The target is an ArsR family transcriptional regulator. The site where the starting binder, an 88-residue, three-helix minibinder, mainly lies is a long helical stretch of aromatic and aliphatic side chains bordered by charged ones.

Target sequence: MANQQPRLDQVFAALADPTRRAIVMRLCAGEASVGELAEPFDMALPSFMKHIHVLELSGLVQSEKSGRVRTCRLSPEALVGAEDWFQHQRAIWEARLDRFEAYVMKLKQEKAAAKRPAKTTEKTTNKPSKRKGT

Starting binder: HPSPLEVLYMATPGMLKYARRFARRVKSFIDTLKELVEMSGGDPELKEQVRVLSILHDQLLEAIKNEDFLKIPQVLSATDEYMKKVLQ

Here is the predicted structure of the unmutated complex.
């Protein structure tokens, strides 16, 4: 491992605040200037910049200044960590889906073995029709 | 309460694609369970499973339609927890 994983305790602390969660969600859709990120919030810019600073220290957000514009984006390291988490979580969900499929198929086999026509009835007409196994 | 990494992953493009695939598998379970309810003459335990999974499936489809990346993993996890409970 060439790099340390994201500092999870700092990441958790950074995302404990709803304003910071909203900033991260917006950045998931693409990079944005500080001005763009601050627009939906009714707070002074210095107060907003404190949120950006916390997100930067946690490793979630990177910013760069070009001229008078500061642009923020999600850290590449944070995206790698999120992808690793997803692969792990996906494996858990897939294993559960496989077990639930086996459960449902076992029930299907048991009910089919026990099924008698008397449980379901269908009136027969004089024209061709699809029949249930009654 | 989702972990910080769950919040980050909610926003990646892979979550939406996976959520659609997950929804398809759950739909297949619901359809088979509905058939079993009919074959059993209305087994109440199976009817409850159809009811709960259908609610969760509908919530997932709505979250996918709205691209609600915060809601999607919540519904995936809730569906997983319900299936875990049924399998115990």
């Amino acid at each position: 491992m060439a790099n340390q994983q994201p500092r999870l305790d700092q990441v958790f602390a950074a995302l404990a605040d709803p304003t910071r969660r909203a900033i991260v969600m917006r950045l998931c859709a693409g990079e944005a200037s500080v001005g763009e990120l601050a627009e939906p919030f009714d707070m002074a810019l210095p107060s907003f910049m404190k949120h950006i600073h916390v997100l930067e220290l946690s490793g979630l957000v990177q910013s760069e200044k070009s001229g008078r514009v500061r642009t923020c984006r999600l850290s590449p390291e944070a995206l790698v960590g999120a992808e690793d988490w997803f692969q792990h979580q996906r494996a858990i969900w897939e294993a559960r889906l496989d077990r639930f499929e086996a459960y449902v198929m076992k029930l299907k086999q048991e009910k089919a073995a026990a099924k008698r026509p008397a449980k379901t009835t269908e009136k027969t007409t004089n024209k061709p029709s699809k029949r249930k196994g009654t | 309460h989702p972990s910080p990494l769950e919040v980050l992953y909610m926003a990646t493009p892979g979550m939406l694609k996976y959520a659609r695939r997950f929804a398809r598998r759950v739909k297949s379970f619901i359809d088979t369970l509905k058939e079993l309810v009919e074959m059993s003459g209305g087994d109440p335990e199976l009817k409850e499973q159809v009811r709960v999974l259908s609610i969760l499936h509908d919530q997932l489809l709505e979250a996918i339609k709205n691209e609600d990346f915060l809601k999607i993993p919540q519904v995936l996890s809730a569906t997983d927890e319900y299936m875990k409970k049924v399998l115990q």

Every structure and outcome here comes from computation, and none from measurement. Substitutions are always in the binder, and each variant is built from and compared with the incumbent, the best design so far.

Does T32I+L36Y+M83Y improve affinity, given that binder T32 touches target V104, L36 touches target L107, K108 and K111, and M83 touches target R96, L97 and F100?

No, predicted affinity drops sharply. The variant cannot be placed reliably on the target, so there are no contacts to explain why.

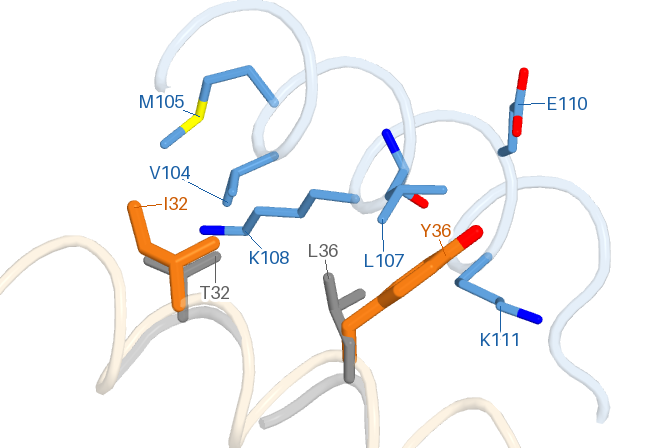
L36Y and T32I, with the variant laid onto the earlier pose near target V104, L107, K108 and K111; old side chains are gray, new ones orange and target residues blue. Throughout, dashed lines are the polar contacts of just the one model drawn; some don't hold up in repeat predictions, and the text doesn't count them.

Suppose we introduce L8I+Y9Q+D80S. Binder L8 grazes target V24 and C28, Y9 has no stable partner, and D80 rests on target W93 and forms a salt bridge with R96. What happens to binding?

Predicted binding stays about level, and the starting design remains the incumbent. I8 settles against target V24, M25, C28 and L79, Q9 stays free, and S80 hydrogen-bonds to target R96. Added packing may offset the lost salt bridge.

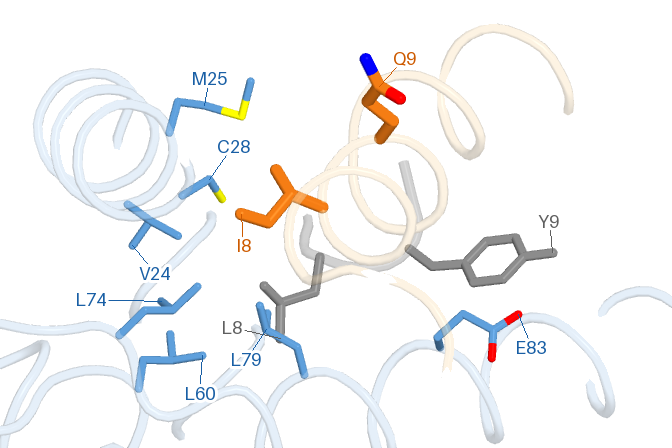
L8I and Y9Q, with target V24, M25, C28 and L79.

What happens if we go with Y9N+K34E+P73V, at three positions lacking consistent target contact?

Predicted binding improves, making this the incumbent. V73 meets target F12 and W85, N9 brushes target M25, and E34 remains unengaged. Binder V7 and F69 also gain target V80 and L15, respectively. Valine against two aromatic rings plausibly helps, though its effect is not isolated.

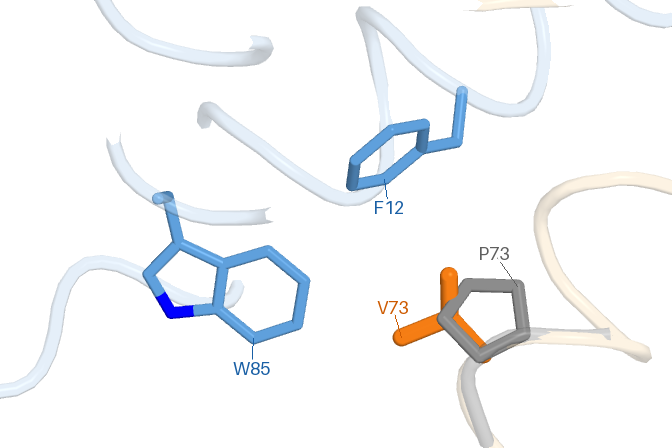
P73V beside target F12 and W85, with the old binder laid onto the new pose.

Does S40Y+S77F+M83Y raise affinity? Binder S40 and S77 only skim target K111 and W93, respectively, while M83 lies against target R96, L97 and F100.

No, computed affinity drops. Y40 reaches target K111, F77 meets target W85, Q89 and W93, and Y83 keeps methionine's partners. However, binder F22, L33 and L70 lose target W93, V104 and A13, respectively, suggesting that the added bulk disturbs packing elsewhere.

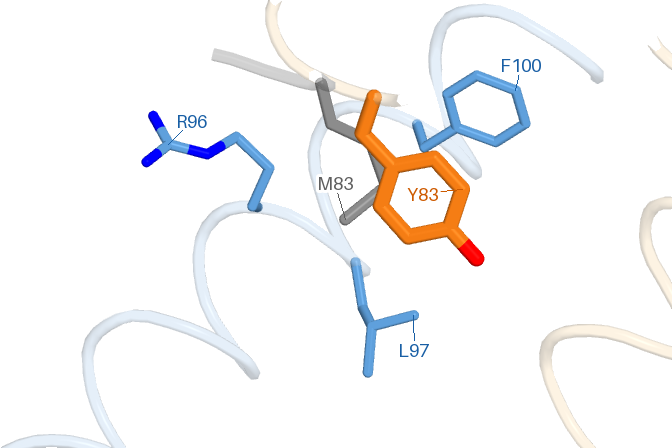
M83Y among target R96, L97 and F100.

Consider M15Y+R25W+M83F. Binder M15 touches target F12 and F86, R25 forms salt bridges with target E94, D98 and E101, and M83 adjoins target R96, L97 and F100. How does binding respond?

Predicted binding decreases greatly, and no dependable pose emerges. Removing arginine from an acidic patch is a plausible cost, but the other substitutions may contribute.

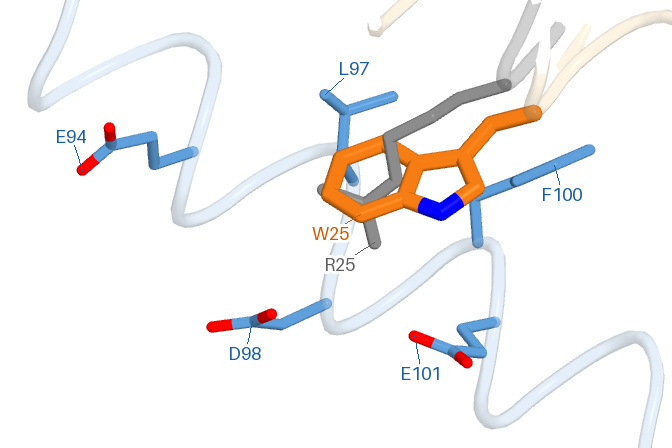
R25W near target E94, L97, D98 and E101.

What happens with L5I+S77W, where binder L5 rests on target C28 and S77 grazes target W93?

Modelled binding gets weaker. I5 touches target M25 and C28, and W77 leans on target Q89. These added contacts do not explain the decline.

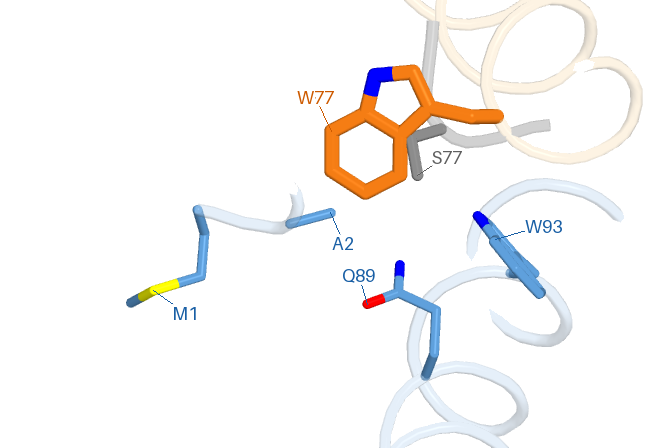
S77W with target Q89 and W93.

Does M15K+Y18W improve affinity? Binder M15 contacts target F12 and F86, while Y18 lies against target F86, R90, W93 and E94, hydrogen-bonding to the last.

No, predicted affinity falls. K15 gains a salt bridge to target E83 but loses F12, and W18 keeps the hydrogen bond but loses target F86. Binder R25 also gives up its bridge to target E94, as binder R21 gains one. The new charge pairs seemingly cannot repay the lost aromatic contacts.

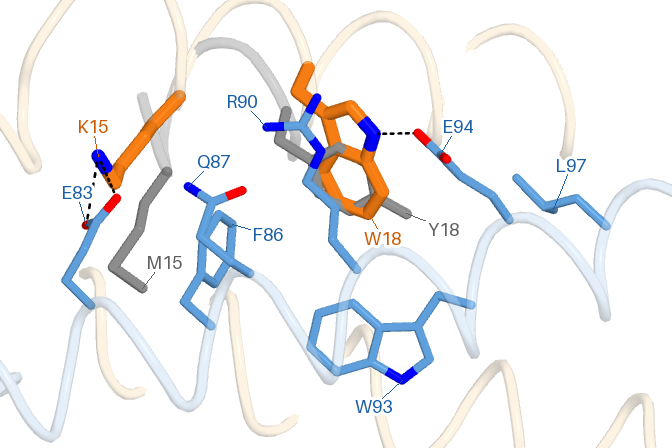
Y18W and M15K near target E83, F86, R90, W93 and E94.

Suppose we make L8A+E67Y+L70P. Binder L8 touches target V24, M25 and C28, loop residue E67 pairs with target R21, and L70 covers target D9, F12 and A13. What happens to binding?

Computed binding decreases. A8 and Y67 hardly reach the target, the salt bridge is gone, and P70 retains only target F12. Lost packing and charge pairing probably both matter, and proline may strain the third helix.

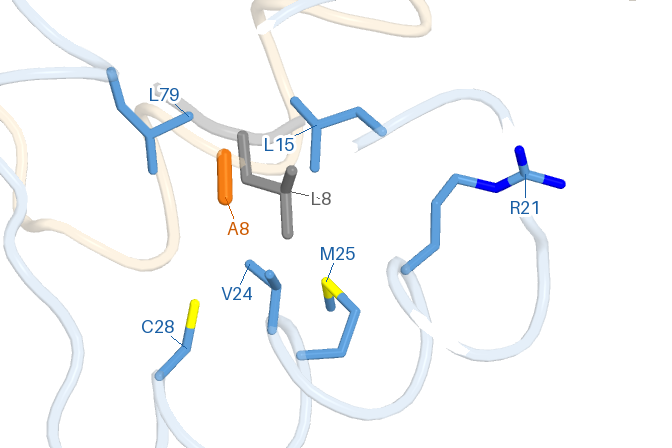
L8A facing target V24, M25, C28 and L79.

What if we go with P4M+S77W, where binder P4 sits against target C28 and L74, and S77 brushes target W93?

Predicted binding weakens. M4 trades target C28 for L79, W77 merely skims target Q89 and W93, and binder V7 and F69 lose target V80 and R21, respectively. Large rings at position 77 may fit poorly, though none is tested alone.

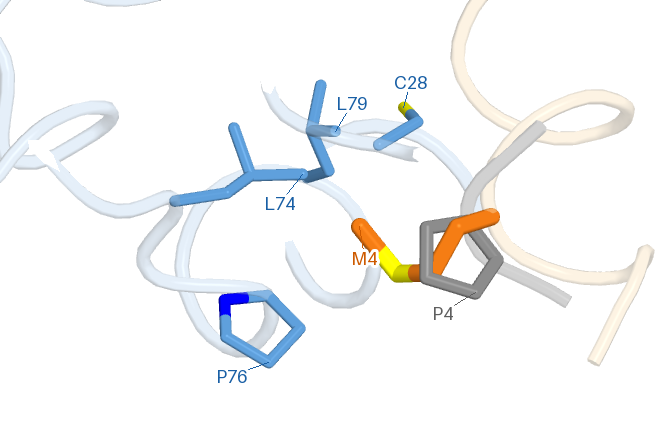
P4M near target C28, L74, P76 and L79.

Is affinity higher with P4I+L36F+F69Y? Binder P4 touches target C28 and L74, L36 touches target L107, K108 and K111, and F69 nestles among target F12, L15, A16 and R21.

No, modelled affinity drops. I4 and Y69 have no lasting contacts, and F36 keeps only target L107. Tyrosine's hydroxyl may be unwelcome in a largely nonpolar patch, but all three positions lose partners.

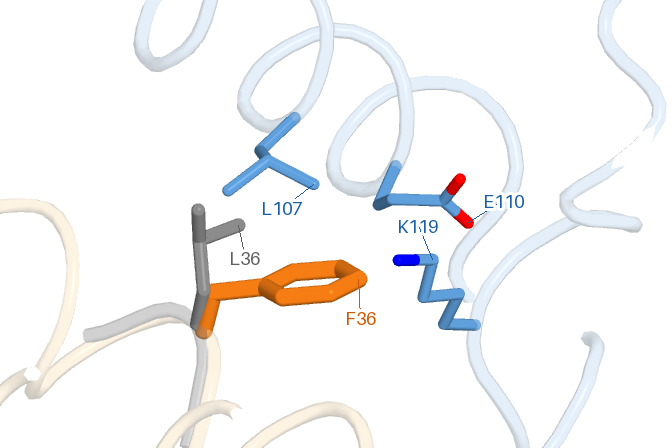
L36F with target L107, E110 and K119, the old binder laid onto the new pose.

Take A11L+L76M, where binder A11 just reaches target E83 and L76 rests on target W93. What happens to binding?

Predicted binding increases, and this variant becomes the incumbent. L11 lies against target A82 and E83, while M76 keeps target W93. The longer side chain at 11 probably fills spare room, although methionine may also contribute.

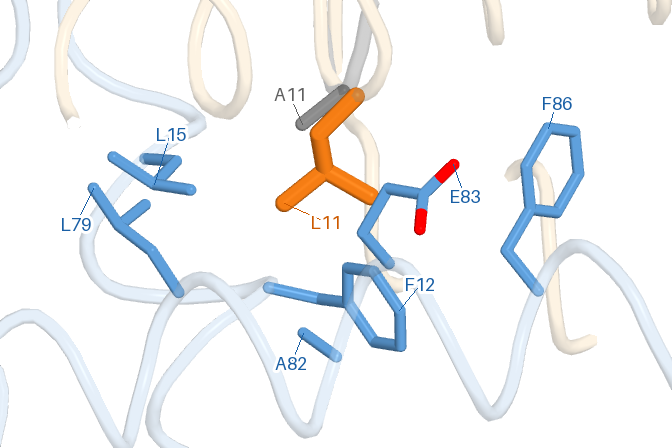
A11L beside target L79, A82, E83 and F86.

What happens with V7E+F69W, given that binder V7 contacts target L79, V80 and E83, and F69 contacts target F12, L15, A16 and R21?

Computed binding gets much weaker. E7 makes only glancing contacts, and W69 loses target F12 and A16. Glutamate likely suits neither its hydrophobic neighbors nor target E83, and tryptophan may be too large for phenylalanine's place.

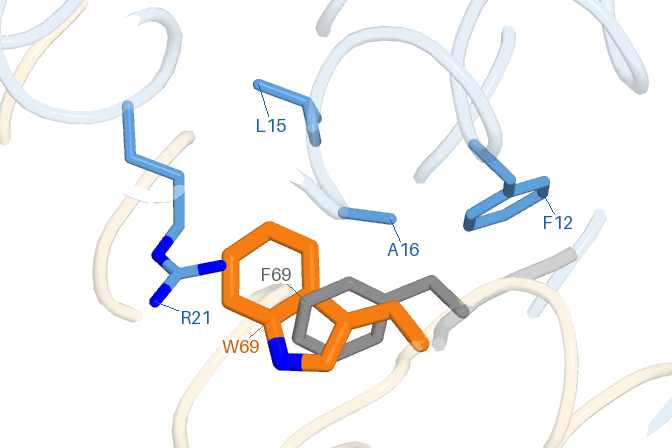
F69W with target F12, L15, A16 and R21.

Does D68P+L70S improve affinity? Binder loop residue D68 grazes target A16, and L70 covers target D9, F12 and A13.

No, predicted affinity drops steeply. Neither new residue holds a contact, binder E67 loses its bridge to target R21, and binder F69 loses target L15. Serine is probably too short to replace leucine, and proline may reshape the loop.

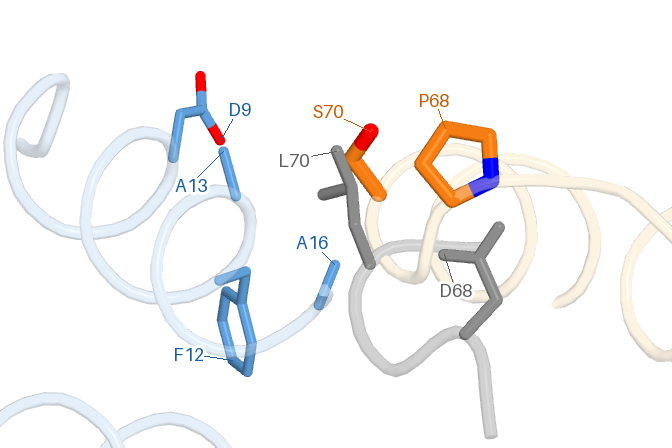
L70S and D68P near target D9, F12, A13 and A16.

Suppose we introduce L5V+R21V+F69A. Binder L5 touches target C28, binder R21 sits near the similarly charged target R90, and F69 meets target F12, L15, A16 and R21. How does binding change?

Modelled binding decreases greatly. V5 adds target M25 and V21 leaves the interface, but A69 keeps only target F12. Losing the ring likely outweighs any relief from charge repulsion.

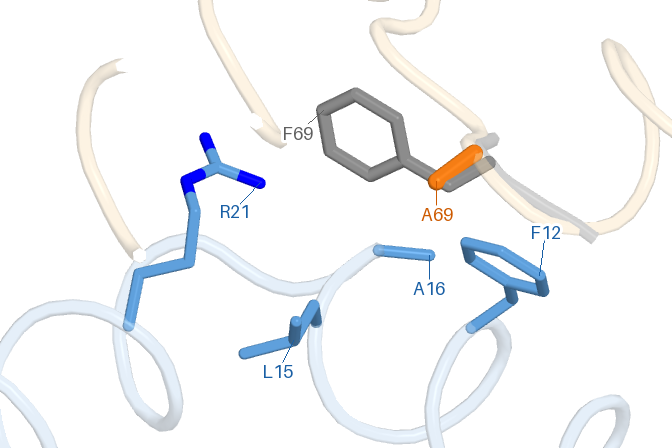
F69A with target F12, L15, A16 and R21.

What if we go with M10K+L70K, where binder M10 leans on target E83, and L70 on target D9, F12 and A13?

Predicted binding is roughly unchanged, so the incumbent stays. K10 adds a salt bridge to target E83, and K70 keeps leucine's partners. Lysine's long carbon chain may stand in for leucine, although opposing effects could also cancel.

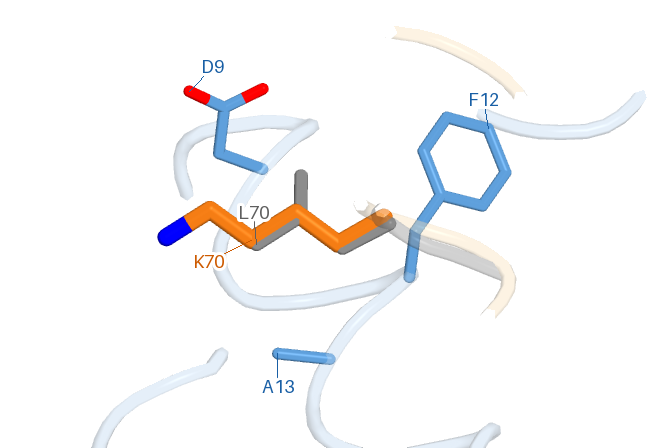
L70K beside target D9, F12 and A13.

Does P4S+L11P+F69D raise affinity? Binder P4 touches target C28 and L74, L11 touches target A82 and E83, and F69 touches target F12, L15, A16 and R21.

No, computed affinity falls sharply. All three positions disengage, and binder V7, M10 and T12 lose contacts too. Proline probably disrupts the first helix, while serine and aspartate are poor replacements for nonpolar surface.

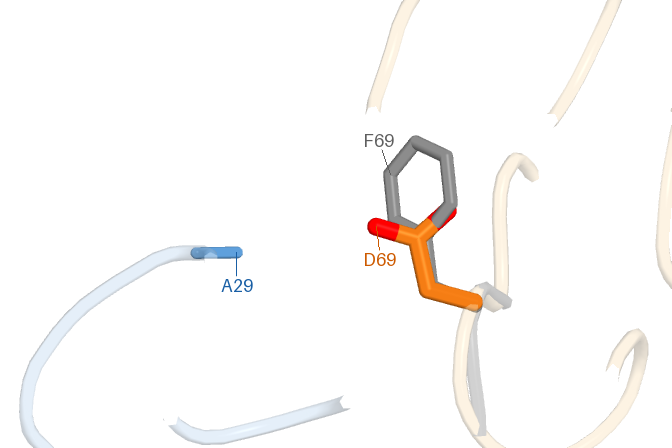
F69D with target A29, the old binder laid onto the new pose.

The best design overall carries Y9N+K34E+P73V and A11L+L76M, and is predicted to bind far better than the start.

Its sequence is: HPSPLEVLNMLTPGMLKYARRFARRVKSFIDTLEELVEMSGGDPELKEQVRVLSILHDQLLEAIKNEDFLKIVQVMSATDEYMKKVLQ

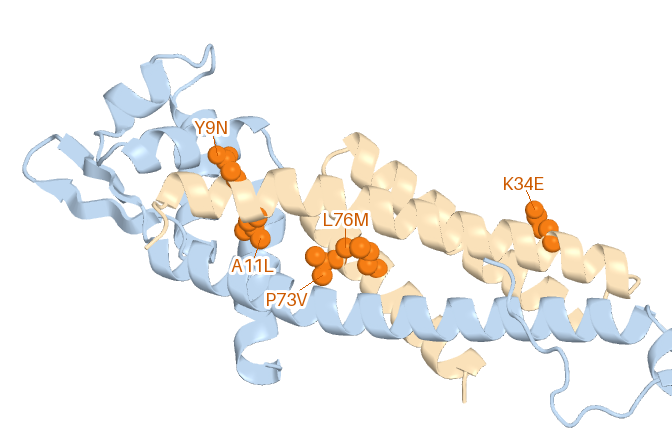
The whole final complex, with the target pale blue, the binder pale orange and side chains that differ from the start as orange spheres.

The predictions favor a binder that covers the target's long helical stretch and the neighboring nonpolar patches together. Along that stretch, binder aromatics Y18, F22 and F29 and aliphatic M15, L36, M76, M83 and L87 follow the surface from target F86 to L107, while the positive binder R25 meets target E94, D98 and E101. Around target F12, the favored binder residues are phenylalanine at 69, a long side chain such as leucine or lysine at 70, and valine at 73, with binder E67 pairing with target R21. Nonpolar binder P4, V7, L8 and L11 cover the region around target M25, C28, L79 and A82.

Since substitutions come in groups, these preferences are inferences. The predictions favor modest hydrophobic additions at underused positions, and disfavor variants that replace binder F69 or R25, shorten 8 or 70, charge 7 or 15, put aromatic rings at 36, 77 or 83, or place proline at 11, 68 or 70.